# Tuning an antibody Fv against an ArsR family regulator

The site on this bacterial ArsR family transcriptional regulator poses a mixed chemical problem. Hydrophobic side chains lie among charged residues and loop backbone, so a binder has to cover the greasy patches while finding partners for the polar groups it shields from water.

Target sequence: MLSKHPDAEQIRLENVLTALGNPLRLTVVRVLAGGGEHACSAVLSGIPKSTLTHHWRVLRDSGVIWQRPFGRENLLSLRREDLNARFPGLLDALLGAVENDALTQESTVRNLPTPSTEQKARAEEK

Starting Fv: VH: QVQLQESGPGLVKPSQTLSLTCTVSGGSSSSSDYLLSWIRQPPGKGLEWIGVIDEKGNTLYSPSLKSRVSISWDTSKNQFSLKLSSVTPADTAVYYCARLDYIDDVYVFEYWGQGTMVTVSS VL: QSALTQPPSVSGTPGQSVTISCAGANNIGFRNSKASWYQQLPGTAPKLMIYKNSKRPSGIPDRFSGSKSGNTASLTISGLQAEDEADYYCASYASSSYAVFGTGTKLTVL

Structure prediction before any mutation:
Amino acid sequence: MLSKHPDAEQIRLENVLTALGNPLRLTVVRVLAGGGEHACSAVLSGIPKSTLTHHWRVLRDSGVIWQRPFGRENLLSLRREDLNARFPGLLDALLGAVENDALTQESTVRNLPTPSTEQKARAEEK
Amino acid sequence: QVQLQESGPGLVKPSQTLSLTCTVSGGSSSSSDYLLSWIRQPPGKGLEWIGVIDEKGNTLYSPSLKSRVSISWDTSKNQFSLKLSSVTPADTAVYYCARLDYIDDVYVFEYWGQGTMVTVSS
Amino acid sequence: QSALTQPPSVSGTPGQSVTISCAGANNIGFRNSKASWYQQLPGTAPKLMIYKNSKRPSGIPDRFSGSKSGNTASLTISGLQAEDEADYYCASYASSSYAVFGTGTKLTVL
Repeated sequence: MLSKHPDAEQIRLENVLTALGNPLRLTVVRVLAGGGEHACSAVLSGIPKSTLTHHWRVLRDSGVIWQRPFGRENLLSLRREDLNARFPGLLDALLGAVENDALTQESTVRNLPTPSTEQKARAEEK
Repeated sequence: QVQLQESGPGLVKPSQTLSLTCTVSGGSSSSSDYLLSWIRQPPGKGLEWIGVIDEKGNTLYSPSLKSRVSISWDTSKNQFSLKLSSVTPADTAVYYCARLDYIDDVYVFEYWGQGTMVTVSS
Repeated sequence: QSALTQPPSVSGTPGQSVTISCAGANNIGFRNSKASWYQQLPGTAPKLMIYKNSKRPSGIPDRFSGSKSGNTASLTISGLQAEDEADYYCASYASSSYAVFGTGTKLTVL
């Protein structure tokens, strides 16, 4: 069965905020903020597959990420253009908070990869 | 034993479309477990990945070539193709086709063709 | 330019060990992806030597070994032999959704 993604016009703010109100899903967005598509298996490690499937579904159904099949993998990417068009400034503020808030960093960086810093740092909110 | 063989013209004029075919033989007919890819190597330079395709026709292309590249797979003939449009002499390279197998939860370029030299010149 | 940086050349004498590094940059590399290594003998297609950071396919001598530390992968060839003289490429599968080859290393056996 193919995954369903809301059209950009159907993305609701409360669903986005609910999807991002979780430390694992914030970590996923931090990884995807570096750009491009990422294999599901390369985004989070050490997490049970059944738990990961839930998090992908929540992020996809809210309109935060694209998910597409490719061979034996699913590729994930951030719907940055759609989120920026619907909610200007929201994504950048959230990513800035993840980068600058000690309590948020503690919960989002444990056992997870560091996002690309030169591209994100140069593109940080202005 | 999987074998891949590139075929196509060795000389292409600038602004034309480079078109290559790869014939895949000797392996399992199940393509859901592997991917097919094109890679090139300019003379004296390193390997450059071009793109990859699955049996369902999903593709992923190198960002630098995405606007000019098309890969297709004819599963009934065990053939897949590369089209690269608007070529310049910078596209001169040995072109390889390769099969990526899913081994121990990773894809690897396990089988390679021998490569075919394509020169872009007037 | 590839985001996987290798030294342009390394050399060794028969019987020695050499190590070829492959350093990732930012969102491309080996933090979340597994390394593979390919040998390209002169005039031939590449051949898979190491996958999943350190595993050898059937038929690859155990003097070829691989490792990863942080965002850097390494290929070590012990008991160096004349036939090991070749170009060596690392690759990152599906890192940032793209297959990427390293810049390549020419190994010379003195």

All structures and outcomes here are computed predictions, and none has been measured. Numbering runs sequentially along each chain and follows no antibody scheme. Binder residues are marked heavy or light, and all others belong to the target.

In the starting model, the heavy chain surrounds target Phe70 and Arg72, while the light chain reaches Glu37, Ala42 and Pro113. This design is the first running best.

## Heavy Leu35→Tyr + heavy Asp54→Lys + light Asn32→Thr

Heavy Leu35 in CDR-H1 rests against target Phe70, heavy Asp54 in CDR-H2 hydrogen-bonds to the Gly71 backbone, and light Asn32 in CDR-L1 touches Ala42 and Pro113. The mutant's predicted binding falls far below that of the running best. No reliable complex emerges, so the new contacts are unknown. Crowding at Phe70 or the charge reversal beside Gly71 could be responsible, but no swap can be singled out.

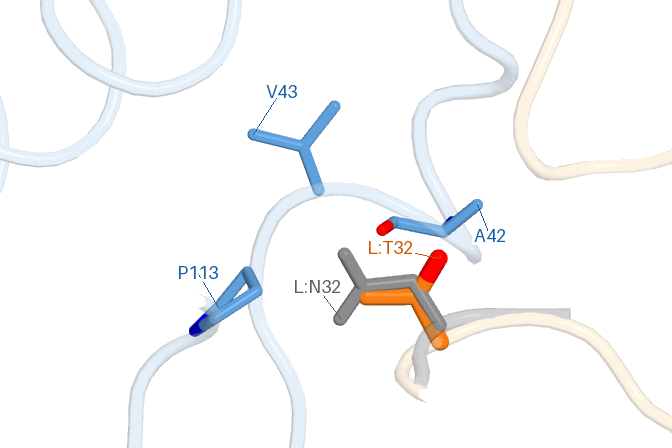
Light Asn32→Thr laid onto the earlier design's pose, with the old side chain gray, the new one orange, and target Ala42, Val43 and Pro113 blue. These views use one predicted model apiece and draw its polar contacts as dashes; the text goes by what most predictions agree on, which may be fewer bonds.

## Light Ser33→Gly

Light Ser33 in CDR-L1 has no stable contact with the target. The swap is predicted to enhance affinity, and the mutant becomes the running best. Glycine makes no lasting contact either, but the Fv shifts on the target. Its backbone freedom may let the loop settle differently.

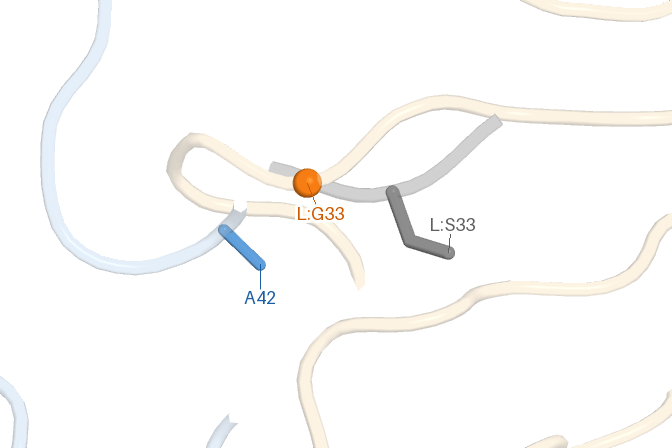
Light Ser33→Gly near target Ala42.

## Light Tyr93→Ile

Light Tyr93 in CDR-L3 makes no consistent target contact at this stage. Isoleucine here reduces predicted binding and is not kept. It also fails to engage the target, while the pose moves and heavy Leu60 loses touch with Leu75. The effect appears indirect, perhaps because a β-branched side chain fits this loop poorly.

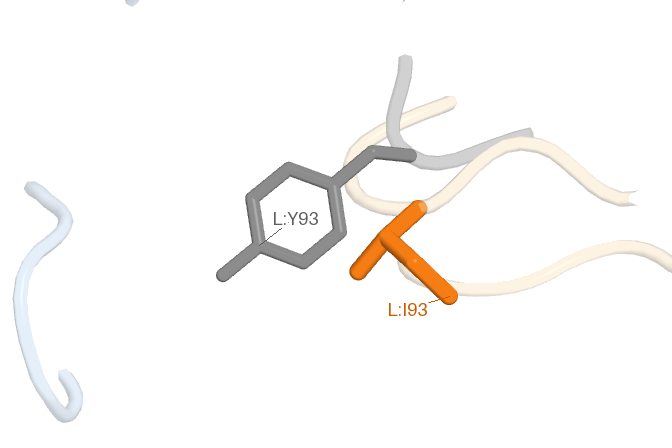
Light Tyr93→Ile, with the old binder laid onto the new pose and no target residue close enough to draw.

## Heavy Tyr107→Asn + light Ser95→Ala + light Tyr98→Lys

Heavy Tyr107 in CDR-H3 lies against target Arg72 and hydrogen-bonds to its backbone. In CDR-L3, light Ser95 grazes Glu37 and light Tyr98 covers Phe70 and Leu75. In modelled binding, this mutant underperforms the running best by a wide margin. It cannot be placed on the target with confidence. Removing two interface rings, one in favor of a charge beside hydrophobic residues, is a plausible cause, though the swaps are not separated.

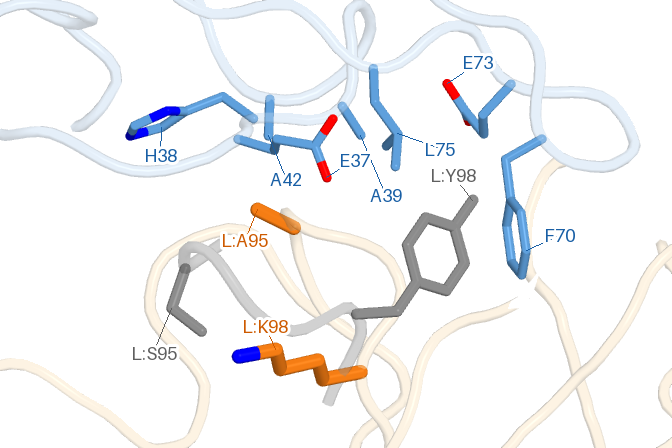
Light Tyr98→Lys + light Ser95→Ala with target Glu37, His38, Ala39, Ala42, Phe70, Glu73 and Leu75.

## Light Gly29→Ser + light Ala35→Val + light Tyr98→Phe

Light Gly29 and light Ala35 in CDR-L1 have no regular target partners, while light Tyr98 meets Phe70 and Leu75. Together the swaps enhance computed affinity, and all three carry forward. In a shifted pose, light Ser29 hydrogen-bonds to His38 and light Ile28 reaches Val31. Light Phe98 keeps Phe70 but not Leu75, and light Val35 gains no stable contact. A better-seated CDR-L1 may explain the gain, but the credit belongs to the set.

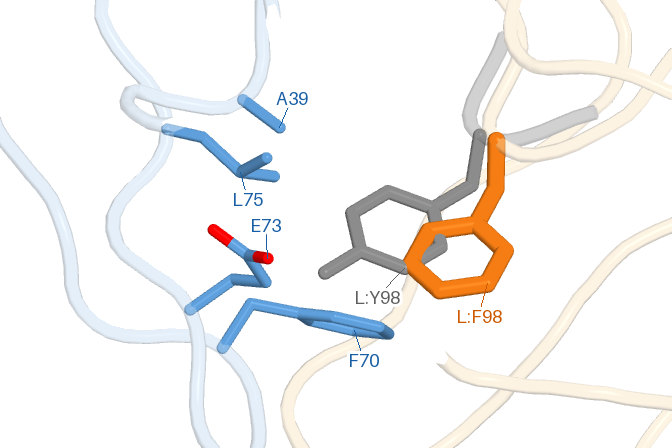
Light Tyr98→Phe with target Ala39, Phe70, Glu73 and Leu75.

## Light Ala94→Gly

Light Ala94 in CDR-L3 has no persistent hold on the target. The swap leaves predicted binding about the same, so alanine stays. Glycine brushes His38, Ala39 and Ala42, and light Tyr93 picks up Glu73. These additions seem too marginal to matter.

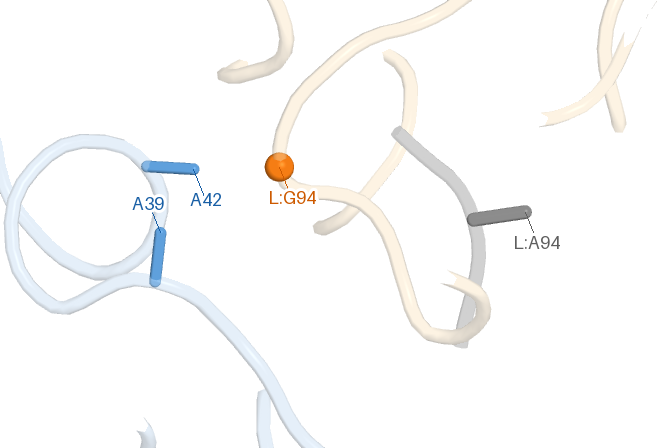
Light Ala94→Gly near target Ala39 and Ala42, with the old binder laid onto the new pose.

## Light Tyr93→Pro

In the current pose, light Tyr93 hydrogen-bonds to the backbone of target Glu37 and Ala39 and leans on His38 and Ala39. The mutant outperforms the running best in predicted binding and replaces it. Proline gives up those bonds and sits against Ala42, while light Phe98 gains contact with Glu73. Since isoleucine fares worse here, albeit in an earlier background, simply removing tyrosine is an unlikely explanation. Proline's constrained backbone may hold CDR-L3 in a suitable shape.

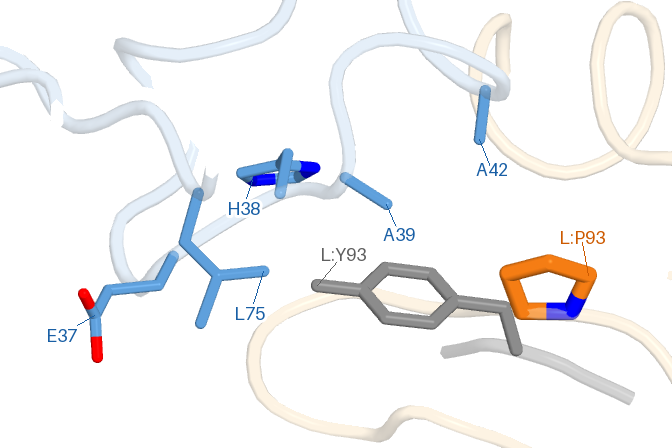
Light Tyr93→Pro with target Glu37, His38, Ala39, Ala42 and Leu75.

## Heavy Leu60→Met

Heavy Leu60 in CDR-H2 lies across target Phe70 and Leu75. The swap is affinity-neutral in the model and is not adopted. Methionine touches the same pair, suggesting that either medium-sized hydrophobic side chain serves this patch.

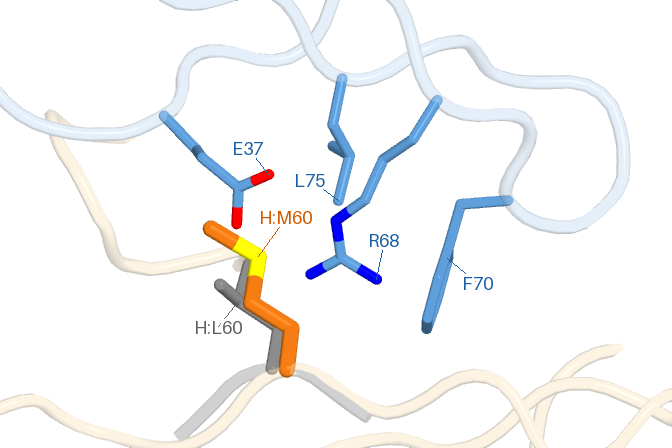
Heavy Leu60→Met with target Glu37, Arg68, Phe70 and Leu75.

## Heavy Tyr102→Phe

Heavy Tyr102 in CDR-H3 presses against target Arg72 and hydrogen-bonds to Lys49. Removing its hydroxyl does not appreciably alter predicted binding, and the running best stands. The ring still meets Arg72, but the hydrogen bond disappears, along with heavy Asp105's salt bridge to Lys49 and light Asn32's packing against Val43. The Lys49 links probably add little, as is common for polar pairs competing with water.

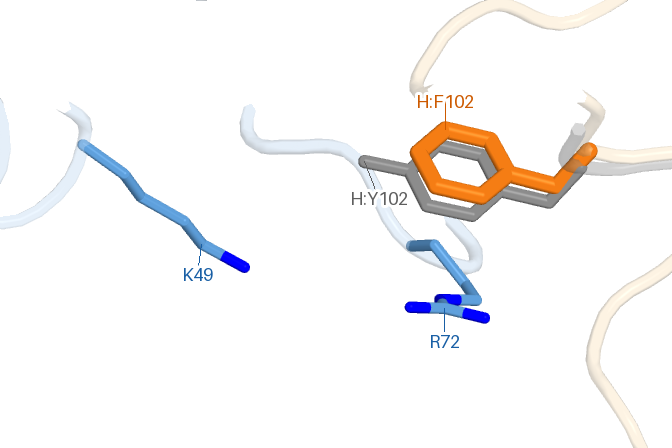
Heavy Tyr102→Phe with target Lys49 and Arg72.

## Light Ser96→Val

Light Ser96 in CDR-L3 hydrogen-bonds to the backbone of target Glu37, partly through its own main chain. The mutant's computed binding underperforms the running best, so serine stays. Valine only skims Gly35. Light Ser95 loses its bond to the Gly35 backbone, light Pro93 leaves Ala42, and heavy Asp105 parts from Lys49. A branched, nonpolar side chain likely prevents the close approach that backbone pairing needs.

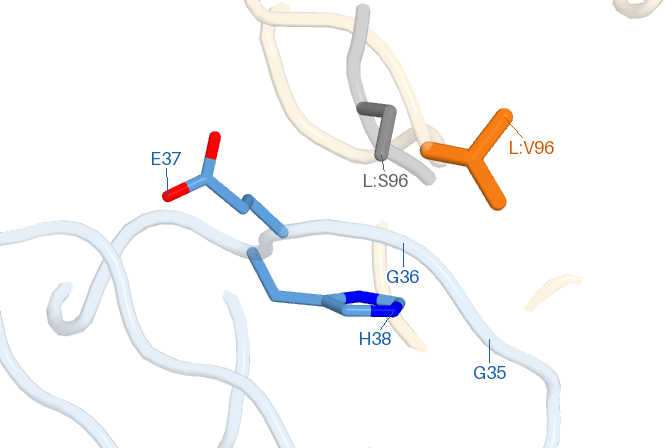
Light Ser96→Val with target Gly35, Gly36, Glu37 and His38.

## Heavy Asp33→Glu + heavy Tyr102→Phe + light Phe98→Val

Heavy Asp33 in CDR-H1 forms a salt bridge with target Arg72, heavy Tyr102 contacts Arg72 and Lys49, and light Phe98 touches Phe70 and Glu73. The combination is predicted to reduce affinity and is dropped. Heavy Glu33 keeps the salt bridge and heavy Phe102 stays on Arg72, but light Val98 has no steady partner. The Lys49 links vanish, light Pro93 leaves Ala42, and light Asn32 trades packing against Val43 for a bond to the Ala42 backbone. Because heavy Tyr102→Phe alone is neutral, the missing ring of light Phe98 is the leading suspect, though the longer acid may contribute.

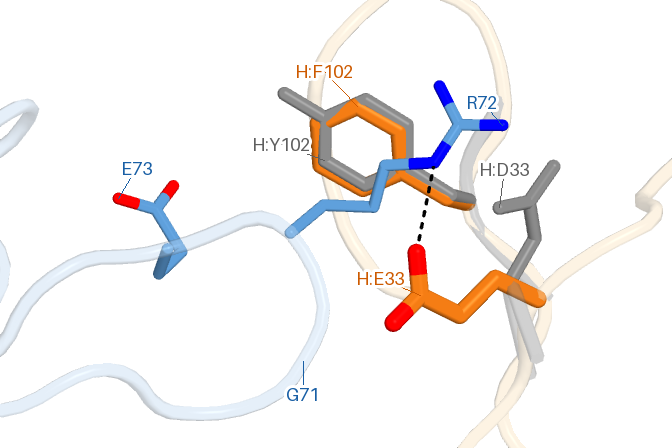
Heavy Tyr102→Phe + heavy Asp33→Glu near target Gly71, Arg72 and Glu73, with the old binder laid onto the new pose.

## Light Ser29→Val

Light Ser29 hydrogen-bonds to target His38. Valine leaves expected binding essentially unchanged and is not carried forward. It makes only glancing contact with Val31 and His38, while light Asn32 loses Ser45 and light Phe98 loses Glu73. The His38 bond therefore looks dispensable, and may not be the source of the earlier three-swap gain.

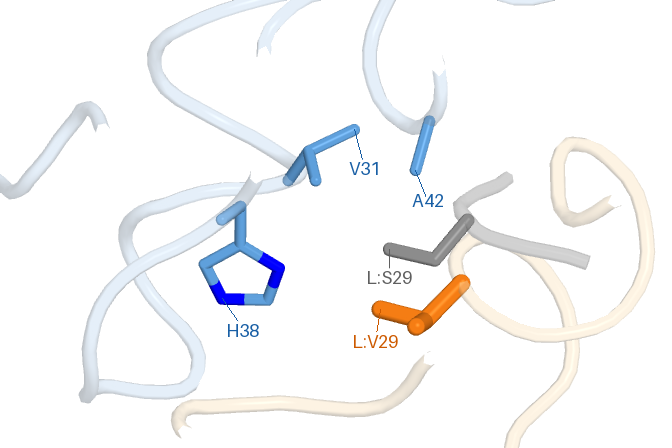
Light Ser29→Val with target Val31, His38 and Ala42.

## Heavy Asn58→Lys

Heavy Asn58 in CDR-H2 borders target Phe70. The mutant trails the running best in predicted binding and is set aside. Lysine keeps the Phe70 contact and adds a hydrogen bond to the Pro69 backbone, so the contacts do not explain the decline. A positive charge near Arg68 is one possible cost.

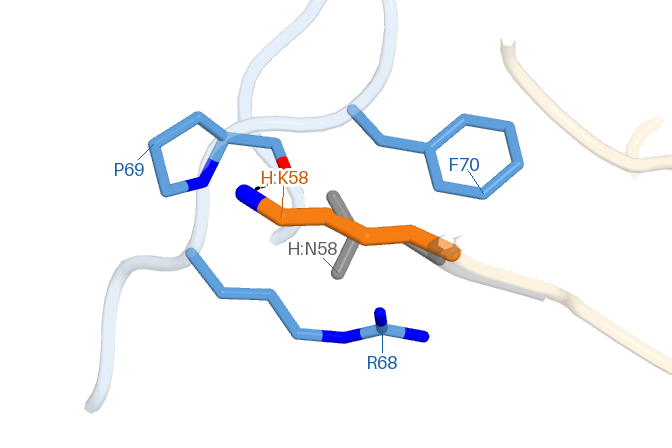
Heavy Asn58→Lys with target Arg68, Pro69 and Phe70.

## Heavy Asn58→Ile

Here the same asparagine beside target Phe70 becomes hydrophobic. The swap is affinity-reducing in the model, and asparagine stays. Isoleucine still meets Phe70, as heavy Asp54 now does. However, backbone hydrogen bonds are lost between heavy Thr59 and Arg68, light Ser95 and Gly35, and light Ser96 and Glu37. Taken with lysine, this suggests that a compact, neutral, polar residue fits best.

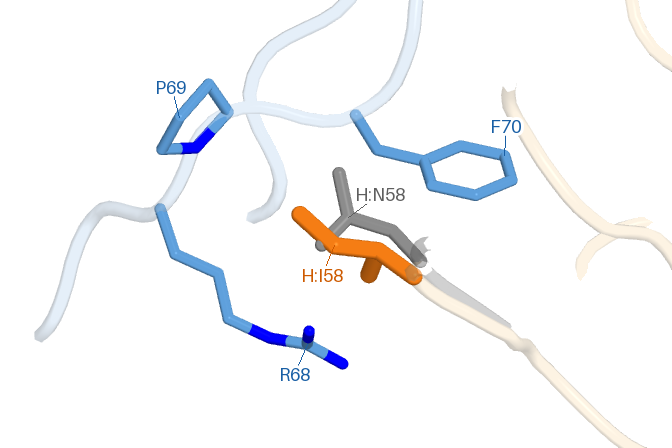
Heavy Asn58→Ile with target Arg68, Pro69 and Phe70.

## The resulting Fv

The best design overall carries light Gly29→Ser + light Ser33→Gly + light Ala35→Val + light Tyr93→Pro + light Tyr98→Phe, with the heavy chain unchanged. Its predicted binding is far better than that of the start, and its interface is modelled with confidence.

Final Fv: VH: QVQLQESGPGLVKPSQTLSLTCTVSGGSSSSSDYLLSWIRQPPGKGLEWIGVIDEKGNTLYSPSLKSRVSISWDTSKNQFSLKLSSVTPADTAVYYCARLDYIDDVYVFEYWGQGTMVTVSS VL: QSALTQPPSVSGTPGQSVTISCAGANNISFRNGKVSWYQQLPGTAPKLMIYKNSKRPSGIPDRFSGSKSGNTASLTISGLQAEDEADYYCASPASSSFAVFGTGTKLTVL

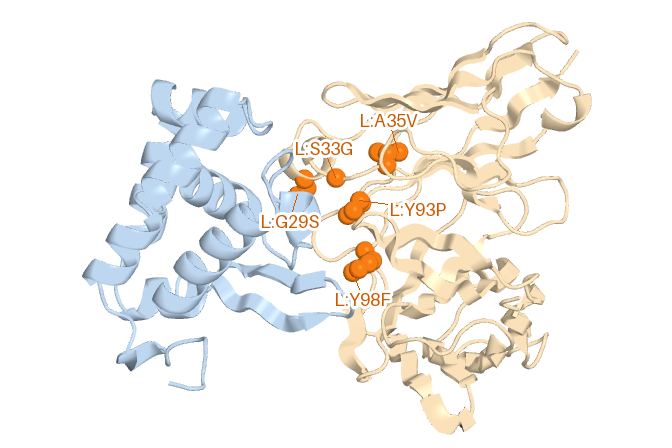
The final complex, with the target pale blue, the binder pale orange, and side chains that differ from the start as orange spheres.

## What this target wants from a binder

The predictions favor a largely hydrophobic cover over target Phe70, built from heavy Leu35, heavy Val52, leucine or methionine at heavy 60, and probably an aromatic ring at light 98, with asparagine alongside at heavy 58. At target Arg72, the favored designs keep an acid at heavy 33 and rings at heavy 102 and heavy 107, although only the hydroxyl of heavy Tyr102 is tested alone.

On the light chain, loop shape appears to matter. The models prefer glycine at light 33, proline at light 93 against Ala42, and a small polar serine at light 96 paired with the Glu37 backbone. Polar links to target Lys49 and His38 look optional.

The predictions argue against lysine or isoleucine at heavy 58, isoleucine at light 93, and valine at light 96. They also disfavor combinations that strip interface rings or add bulk and reversed charge around target Phe70 and Gly71.